A methionine on one of the target's strands lay at the heart of this site, with binder side chains gathered around it. The target was a DUF4369 domain-containing protein from Mucilaginibacter, and the design was a 63-residue minibinder. The structures and outcomes here all came from computation, and none was measured in an experiment.

Target sequence: MKHIKLLAAAFCISAAINTAHAQLINERDYKVITPKSYMNVEGTPYLTDEWQPGDVKLVNGVTSQEKLMLKYNLVDDMLLFKEKGSDNAMSFVVPVQEFTISPAGDDKVLVKHFRAGYKDIEGNTPTSFYQVLSDGKVQLLRKDTKKALETQEIGSASKTTTFIEKTKYYLVVNGKTTQVKNDKKSLLAVLADKQAQLEDYIKTNKVNFKDDAQLGKLVDYYNTL

Starting binder: SDLWIAAAVVPKEDEDRAAALLRDAGIPVKTIPFRNENGPLSALVTPADEDILRRVLETLAAD

Modelled complex:
């Protein structure tokens, strides 16, 4: 009786793992991916330097019951988690479908929402995470990445590892992903069927295209039309 | 590295049995509460090692 319940739960999870991770499993039996270690580092490979509380949803519909402490590695595109007060970082074998993080320190309500599973983006994998700035029939996504680079100061014999950050934006329309810039011309070129309404919204609300919240609201408005 | 992984999830009522099976097989394990639409679950967290992950899955499937 207890074996049947355990096997049923394990089977469902194994089926979800195999379906969502077919590419990873097909390449290797089981692959454990760990974040790279760095020495002589200036800056951080993470989105933030501190563990932040958040929630996690796995591709098999499993969600965290309580807040986890999360850290998003932008070099390896990898989510780490831990329990509060633990010294040990952890990762997920079952892919994370979505996670949210809250910036620590001041009770502001700015929650960042990340989602995996977007397709037709150069260099991504099924587990690549994108920040969701607007969700609906059209989605607005932001992708931050970091690359480790060695640098050497003039007159110094030693090298330092730093991180170069890149930010890209995307619109997802009918399941098709198009890279855009965070400016008026680029967004309206993709959302051209509602150009007049969007131009009026932009003028009326004095939209600042460098502000992600205002970009998200512009696309939210598009989704109401 | 001291990284651990969430290797499997089981119904909460099976947590003690599953953890005991893994520990009897010599696998260090921790549990963390999760859930789905059917109720509470426990994530079985083990060291981040591919041989250990394989043994976890084999041990749980054999039982």
């Amino acid at each position: 009786m207890k074996h049947i319940k355990l096997l049923a739960a394990a089977f469902c999870i194994s089926a979800a793992i195999n379906t969502a991770h077919a590419q990873l499993i097909n390449e290797r039996d089981y692959k454990v991916i760990t974040p790279k270690s760095y020495m002589n580092v200036e800056g951080t490979p993470y989105l933030t330097d501190e563990w932040q509380p958040g929630d996690v949803k796995l591709v098999n519909g499993v969600t965290s019951q309580e807040k986890l402490m999360l850290k998003y590695n932008l070099v390896d595109d990898m989510l780490l988690f831990k329990e509060k007060g633990s010294d040990n970082a952890m990762s997920f074998v079952v892919p994370v479908q979505e996670f949210t993080i809250s910036p620590a320190g001041d009770d502001k309500v700015l929650v960042k929402h990340f989602r995996a599973g977007y397709k037709d983006i150069e260099g991504n994998t099924p587990t690549s995470f994108y920040q969701v700035l607007s969700d609906g029939k059209v989605q607005l996504l932001r992708k931050d990445t970091k690359k480790a680079l060695e640098t050497q100061e003039i007159g110094s014999a030693s090298k330092t590892t730093t991180f170069i950050e890149k930010t890209k934006y995307y619109l997802v329309v009918n399941g098709k992903t198009t890279q855009v810039k965070n400016d008026k011309k680029s967004l309206l070129a993709v959302l051209a069927d509602k150009q007049a309404q969007l131009e009026d919204y932009i003028k009326t609300n004095k939209v600042n295209f460098k502000d992600d919240a205002q970009l998200g609201k512009l696309v939210d408005y598009y989704n109401t039309l | 590295s001291d990284l651990w992984i969430a290797a499997a999830v089981v119904p909460k009522e099976d947590e003690d049995r599953a953890a005991a099976l893994l520990r009897d097989a010599g696998i260090p394990v921790k549990t963390i509460p999760f859930r789905n639409e059917n109720g509470p679950l426990s994530a079985l967290v083990t060291p981040a090692d591919e041989d250990i992950l394989r043994r976890v899955l084999e041990t749980l499937a054999a039982d």

That methionine was the target's Met90. The binder's first strand ran alongside it, with Trp4 and Ala6 hydrogen bonding to the target backbone at Ala89 and Ser91. Its second strand met the target from Val62 to Gln65, and its second helix lay against target residues Tyr30 to Val32. Each candidate was built on the best design so far, the working design, and compared with it.

The first candidate, with alanine in place of the binder's Leu3, was predicted to bind less tightly. This loop leucine had rested against the target's Thr34, Ala89, Met90 and Ser91. The variant could not be placed reliably, perhaps because a methyl group covered too little of that patch.

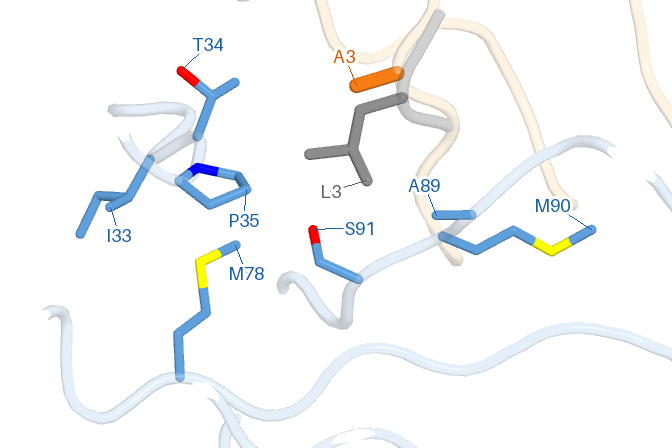
Alanine in place of Leu3, overlaid on the earlier pose near Thr34 and Met90, with the old side chain gray, the new one orange and target residues blue. Throughout, dashed lines are the polar contacts of just the one model drawn; the description keeps to bonds found in a majority of the models.

With threonine in place of Leu21, methionine in place of Arg35 and alanine in place of Glu50, predicted affinity fell. Glu50 had hydrogen bonded to the backbone of target Val32, which alanine's side chain cannot do. Arg35 had paired with target Thr63, and Leu21 had no lasting contact. The new binding arrangement was uncertain, and no single swap could be blamed.

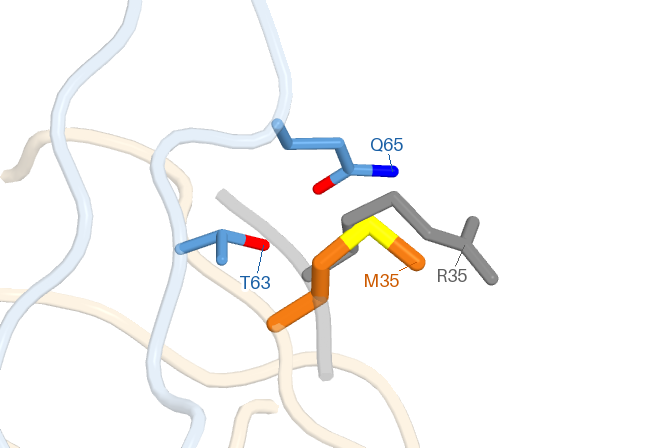
Methionine in place of Arg35, with target Thr63 and Gln65.

Valine in place of the binder's Leu3 decreased its computed affinity. Again no trustworthy arrangement emerged, suggesting that this version of the interface coped poorly with a shorter side chain there.

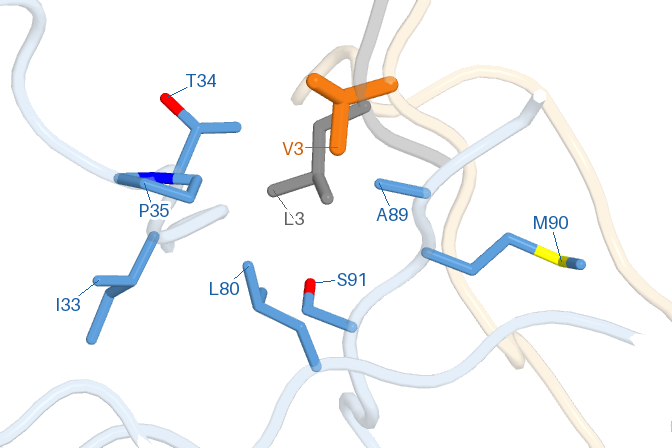
Valine in place of Leu3, with target Thr34, Ala89 and Met90.

What tryptophan in place of Glu13 did, basically, was leave predicted binding about as it was. The binder shifted, but neither side chain at this first-helix position kept hold of the target.

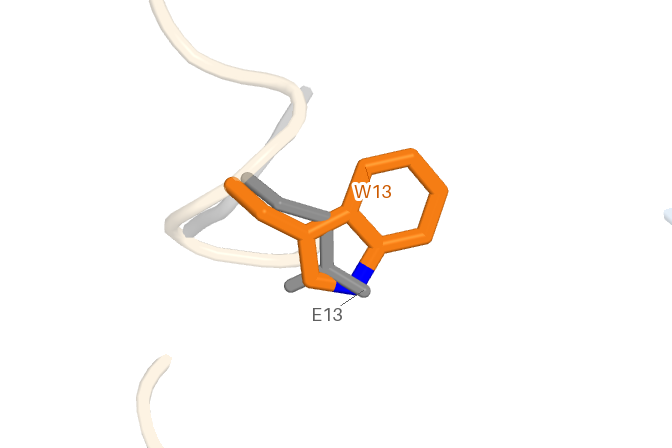
Tryptophan in place of Glu13, with the old binder overlaid on the new pose and no target residue close enough to draw.

When it came to phenylalanine in place of Leu3, modelled binding stayed roughly level. The ring kept leucine's partners and also reached the target's Pro35 and Leu80. There seemed to be room for bulk, but no reward for it.

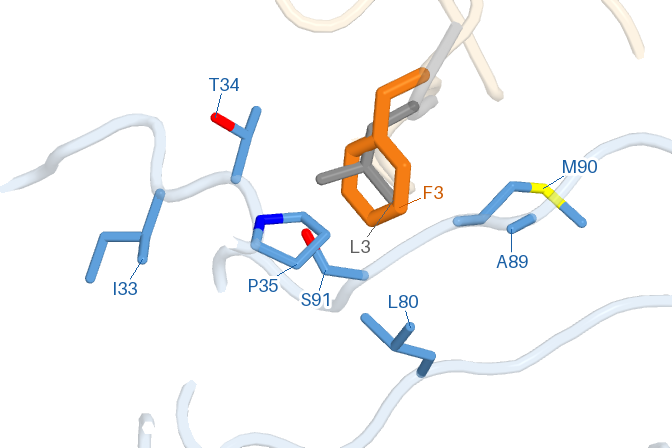
Phenylalanine in place of Leu3, with target Pro35, Leu80 and Met90.

The candidate with alanine in place of Val45 was expected to bind far more tightly, and became the working design. Both side chains, on the binder's third strand, touched target Met90, while binder Lys30 gained a hydrogen bond to target Asn88. Trimming the branched valine may have let the surfaces settle together around the methionine.

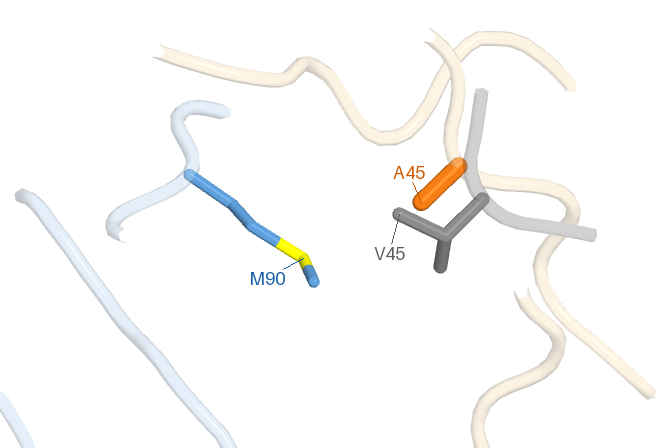
Alanine in place of Val45, beside target Met90.

Predicted affinity after putting histidine in place of Phe34 was sharply reduced. This second-strand residue still met the target's Val62, Thr63 and Ser64, but lost Phe92. A smaller, more polar ring was probably a poor partner for that aromatic side chain.

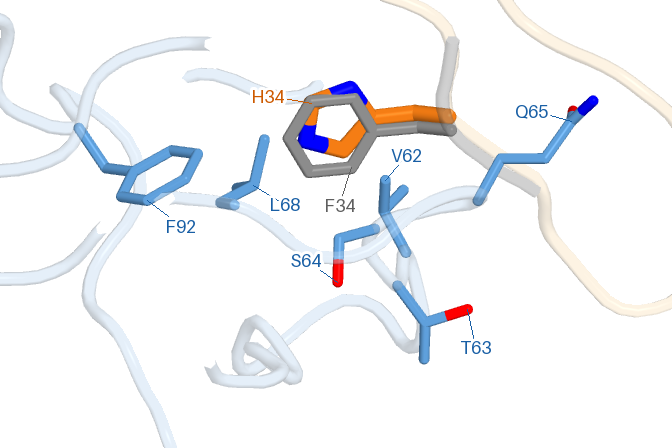
Histidine in place of Phe34, with target Val62, Ser64 and Phe92.

Together, glutamate in place of Pro28, aspartate in place of Glu50 and glutamine in place of Leu57 increased the binder's computed affinity, and all were carried forward. Position 28 stayed clear of the target. Asp50 kept the hydrogen bond to the backbone of target Val32, but positions 50, 54 and 57 all let go of target Tyr30. Those losses did not explain the gain, and no swap could be credited alone.

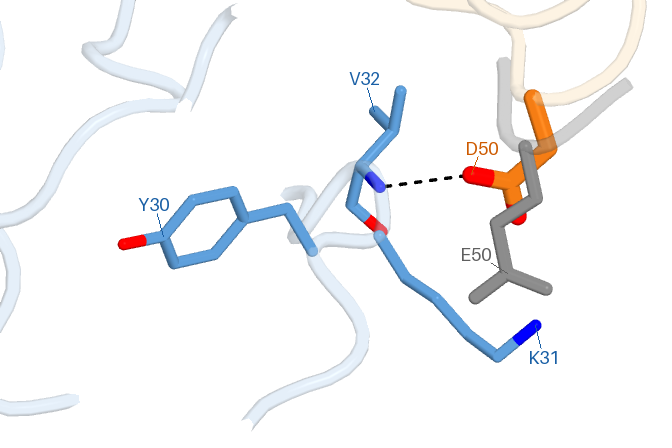
Aspartate in place of Glu50, with target Tyr30, Lys31 and Val32.

What phenylalanine in place of Val9 did was boost predicted binding, so it joined the working design. Valine, on the first strand, had by then only grazed target Leu6. Phenylalanine nestled against the target's Leu7, Leu58 and Val62 and made a backbone hydrogen bond with Leu7, while binder Ala6 picked up target Phe81. The larger ring plausibly filled a hydrophobic space that valine could not span.

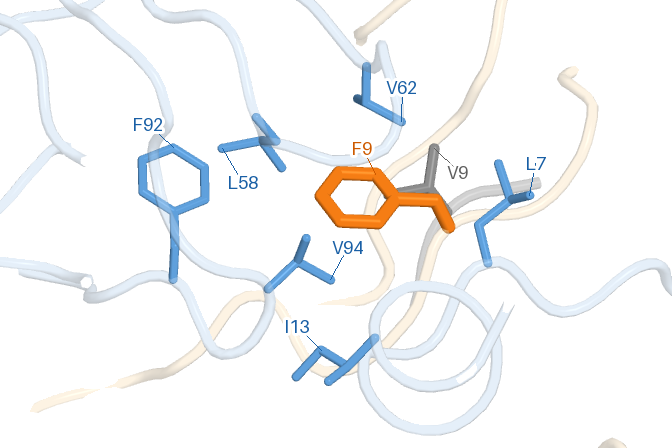
Phenylalanine in place of Val9, with target Leu7, Leu58 and Val62.

As for glutamine in place of Leu3, glutamine in place of Glu13 and aspartate in place of Leu21, modelled binding stayed about where it was. Gln3 still touched the target's Thr34 and Met90 and hydrogen bonded to its Ala89 backbone, while the other positions lost only glancing contacts. The binder shifted, its Ala7 gaining a hydrogen bond to target Asn26 and its Asp50 leaving target Lys31. These changes may have offset each other.

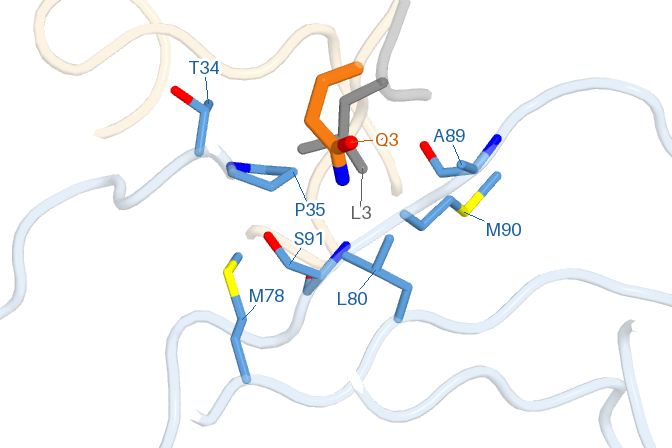
Glutamine in place of Leu3, with target Thr34, Ala89 and Met90.

The candidate with glutamine in place of Arg35 was predicted to bind about as well as the working design. It kept the backbone pairing with target Thr63 and added another hydrogen bond to it, while binder Phe34 gained one to target Gln65. Such bonds can bring little when they merely replace bonds to water.

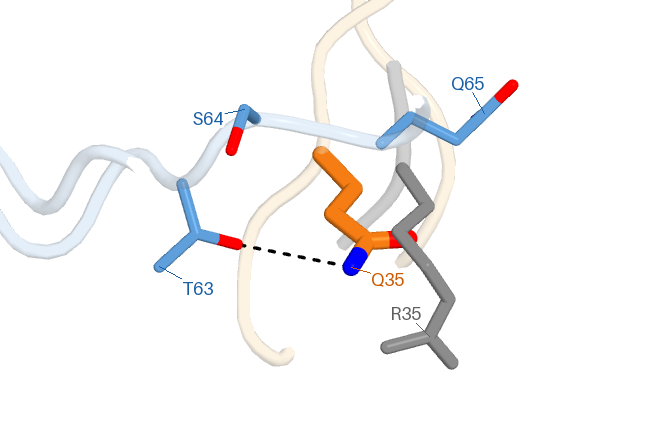
Glutamine in place of Arg35, with target Thr63 and Gln65.

Computed affinity with valine in place of Leu3, now in the updated working design, was essentially unchanged. Valine held the target's Thr34 and Met90 but lost Ala89, and binder Asp50 lost target Lys31. This swap had hurt the starting design, so the changes adopted since may have made the interface less dependent on position 3.

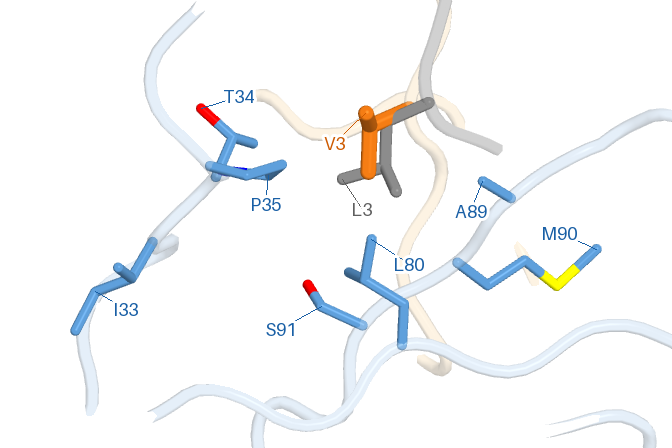
Valine in place of Leu3, with target Thr34, Met90 and Ser91.

Valine in place of Leu41, on the binder's third strand, did not appreciably alter its predicted affinity. The shorter side chain left target Leu7 and only brushed Val62. As the binder shifted, its Ile5 reached target Phe92 and its Ala6 paired with the backbone of target Val93, possibly making up the difference.

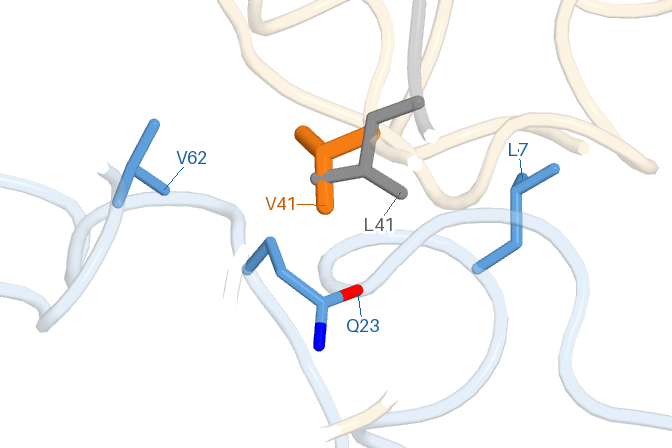
Valine in place of Leu41, with target Leu7 and Val62.

What valine in place of Leu41, phenylalanine in place of Ala48 and phenylalanine in place of Asp63 did together was leave modelled binding much as before. Val41 kept target Val62, Phe48 settled against the target's Val32 and Thr34, and position 63 traded target Ile4 for a faint touch of Leu24. The binder moved, costing Leu3 its contact with target Ala89 and Asp50 its hydrogen bond to target Val32. Gains and losses apparently balanced.

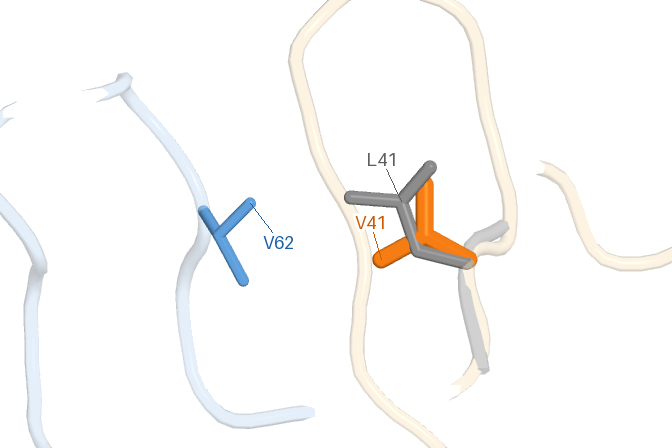
Valine in place of Leu41 beside target Val62, with the old binder overlaid on the new pose.

When it came to tyrosine in place of Leu53, predicted binding held about steady. This second-helix residue kept target Val93 and reached Tyr30, but binder Asp50 lost the target's Lys31 and Val32, hydrogen bond included. One foothold seemed to replace another.

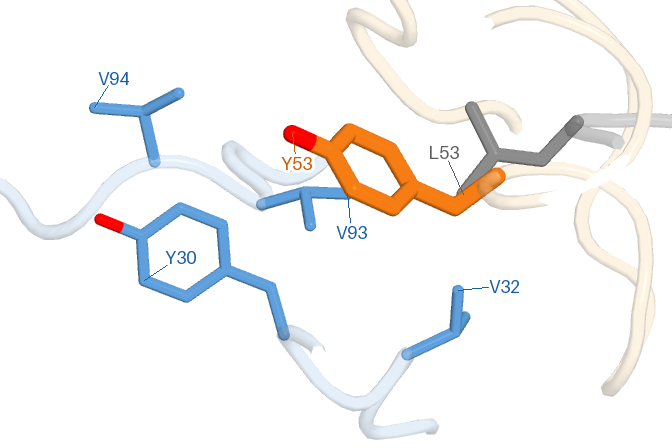
Tyrosine in place of Leu53, with target Tyr30, Val32 and Val93.

The candidate with aspartate in place of Asn36 was expected to bind about as tightly as the working design. The loop asparagine had skimmed the target's Leu7, Gly61 and Val62, whereas aspartate hydrogen bonded to its His21. A bond from so peripheral a position probably counted for little.

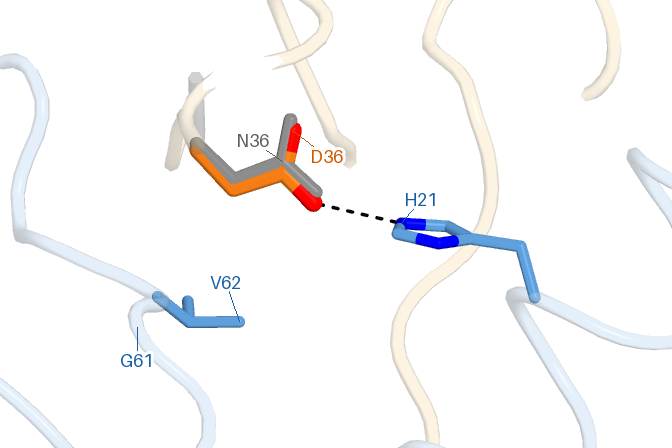
Aspartate in place of Asn36 near target His21, Gly61 and Val62, with the old binder overlaid on the new pose.

With leucine in place of Trp4, leucine in place of Ala6 and tyrosine in place of Lys30, predicted affinity dropped steeply, and the binder had no dependable placement. Trp4 had covered the target's Asn88 and Met90, Ala6 had tucked against its Phe81, and Lys30 had hydrogen bonded to its Asn88. Losing the broad indole, crowding the paired strands or removing lysine's bond could each have contributed.

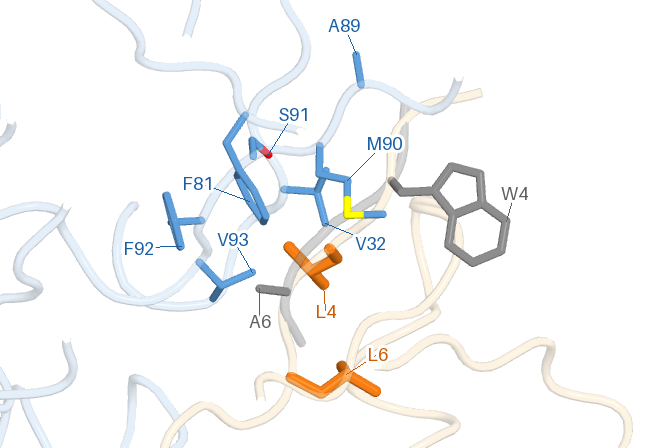
Leucine in place of Trp4 and of Ala6, overlaid on the earlier pose near target Phe81, Met90 and Ser91.

The best design overall carried Phe9, Glu28, Ala45, Asp50 and Gln57. Its interface was modelled with confidence, and it was predicted to bind far more tightly than the starting binder.

Final binder: SDLWIAAAFVPKEDEDRAAALLRDAGIEVKTIPFRNENGPLSALATPADDDILRRVQETLAAD

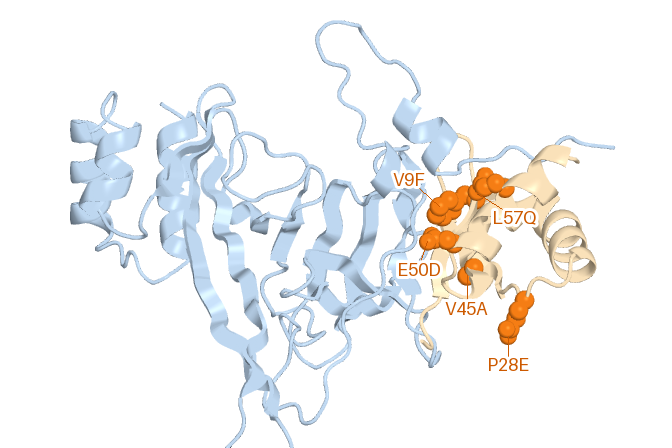
The final complex, with the target pale blue, the binder pale orange and side chains that differ from the start as orange spheres.

The predictions favored a binder that paired its strands with the target backbone at Ala89, Ser91 and Thr63, then fitted its side chains to the surface between. Around target Met90, that meant a small alanine at binder position 45, with Trp4 and Ile32 alongside. It also meant phenylalanine at position 34, facing target Phe92, and at position 9, against the target's Leu7, Leu58 and Val62. At the edges, the best design used Lys30 to hydrogen bond to target Asn88 and Asp50 to reach the backbone of target Val32.

The predictions argued against histidine at binder position 34, valine at 45, and replacing Trp4, Ala6 and Lys30 together. Position 3 was safest with a sizeable hydrophobic side chain, although the improved interface accepted valine. Extra bulk or hydrogen bonds around the rim brought no clear predicted gain.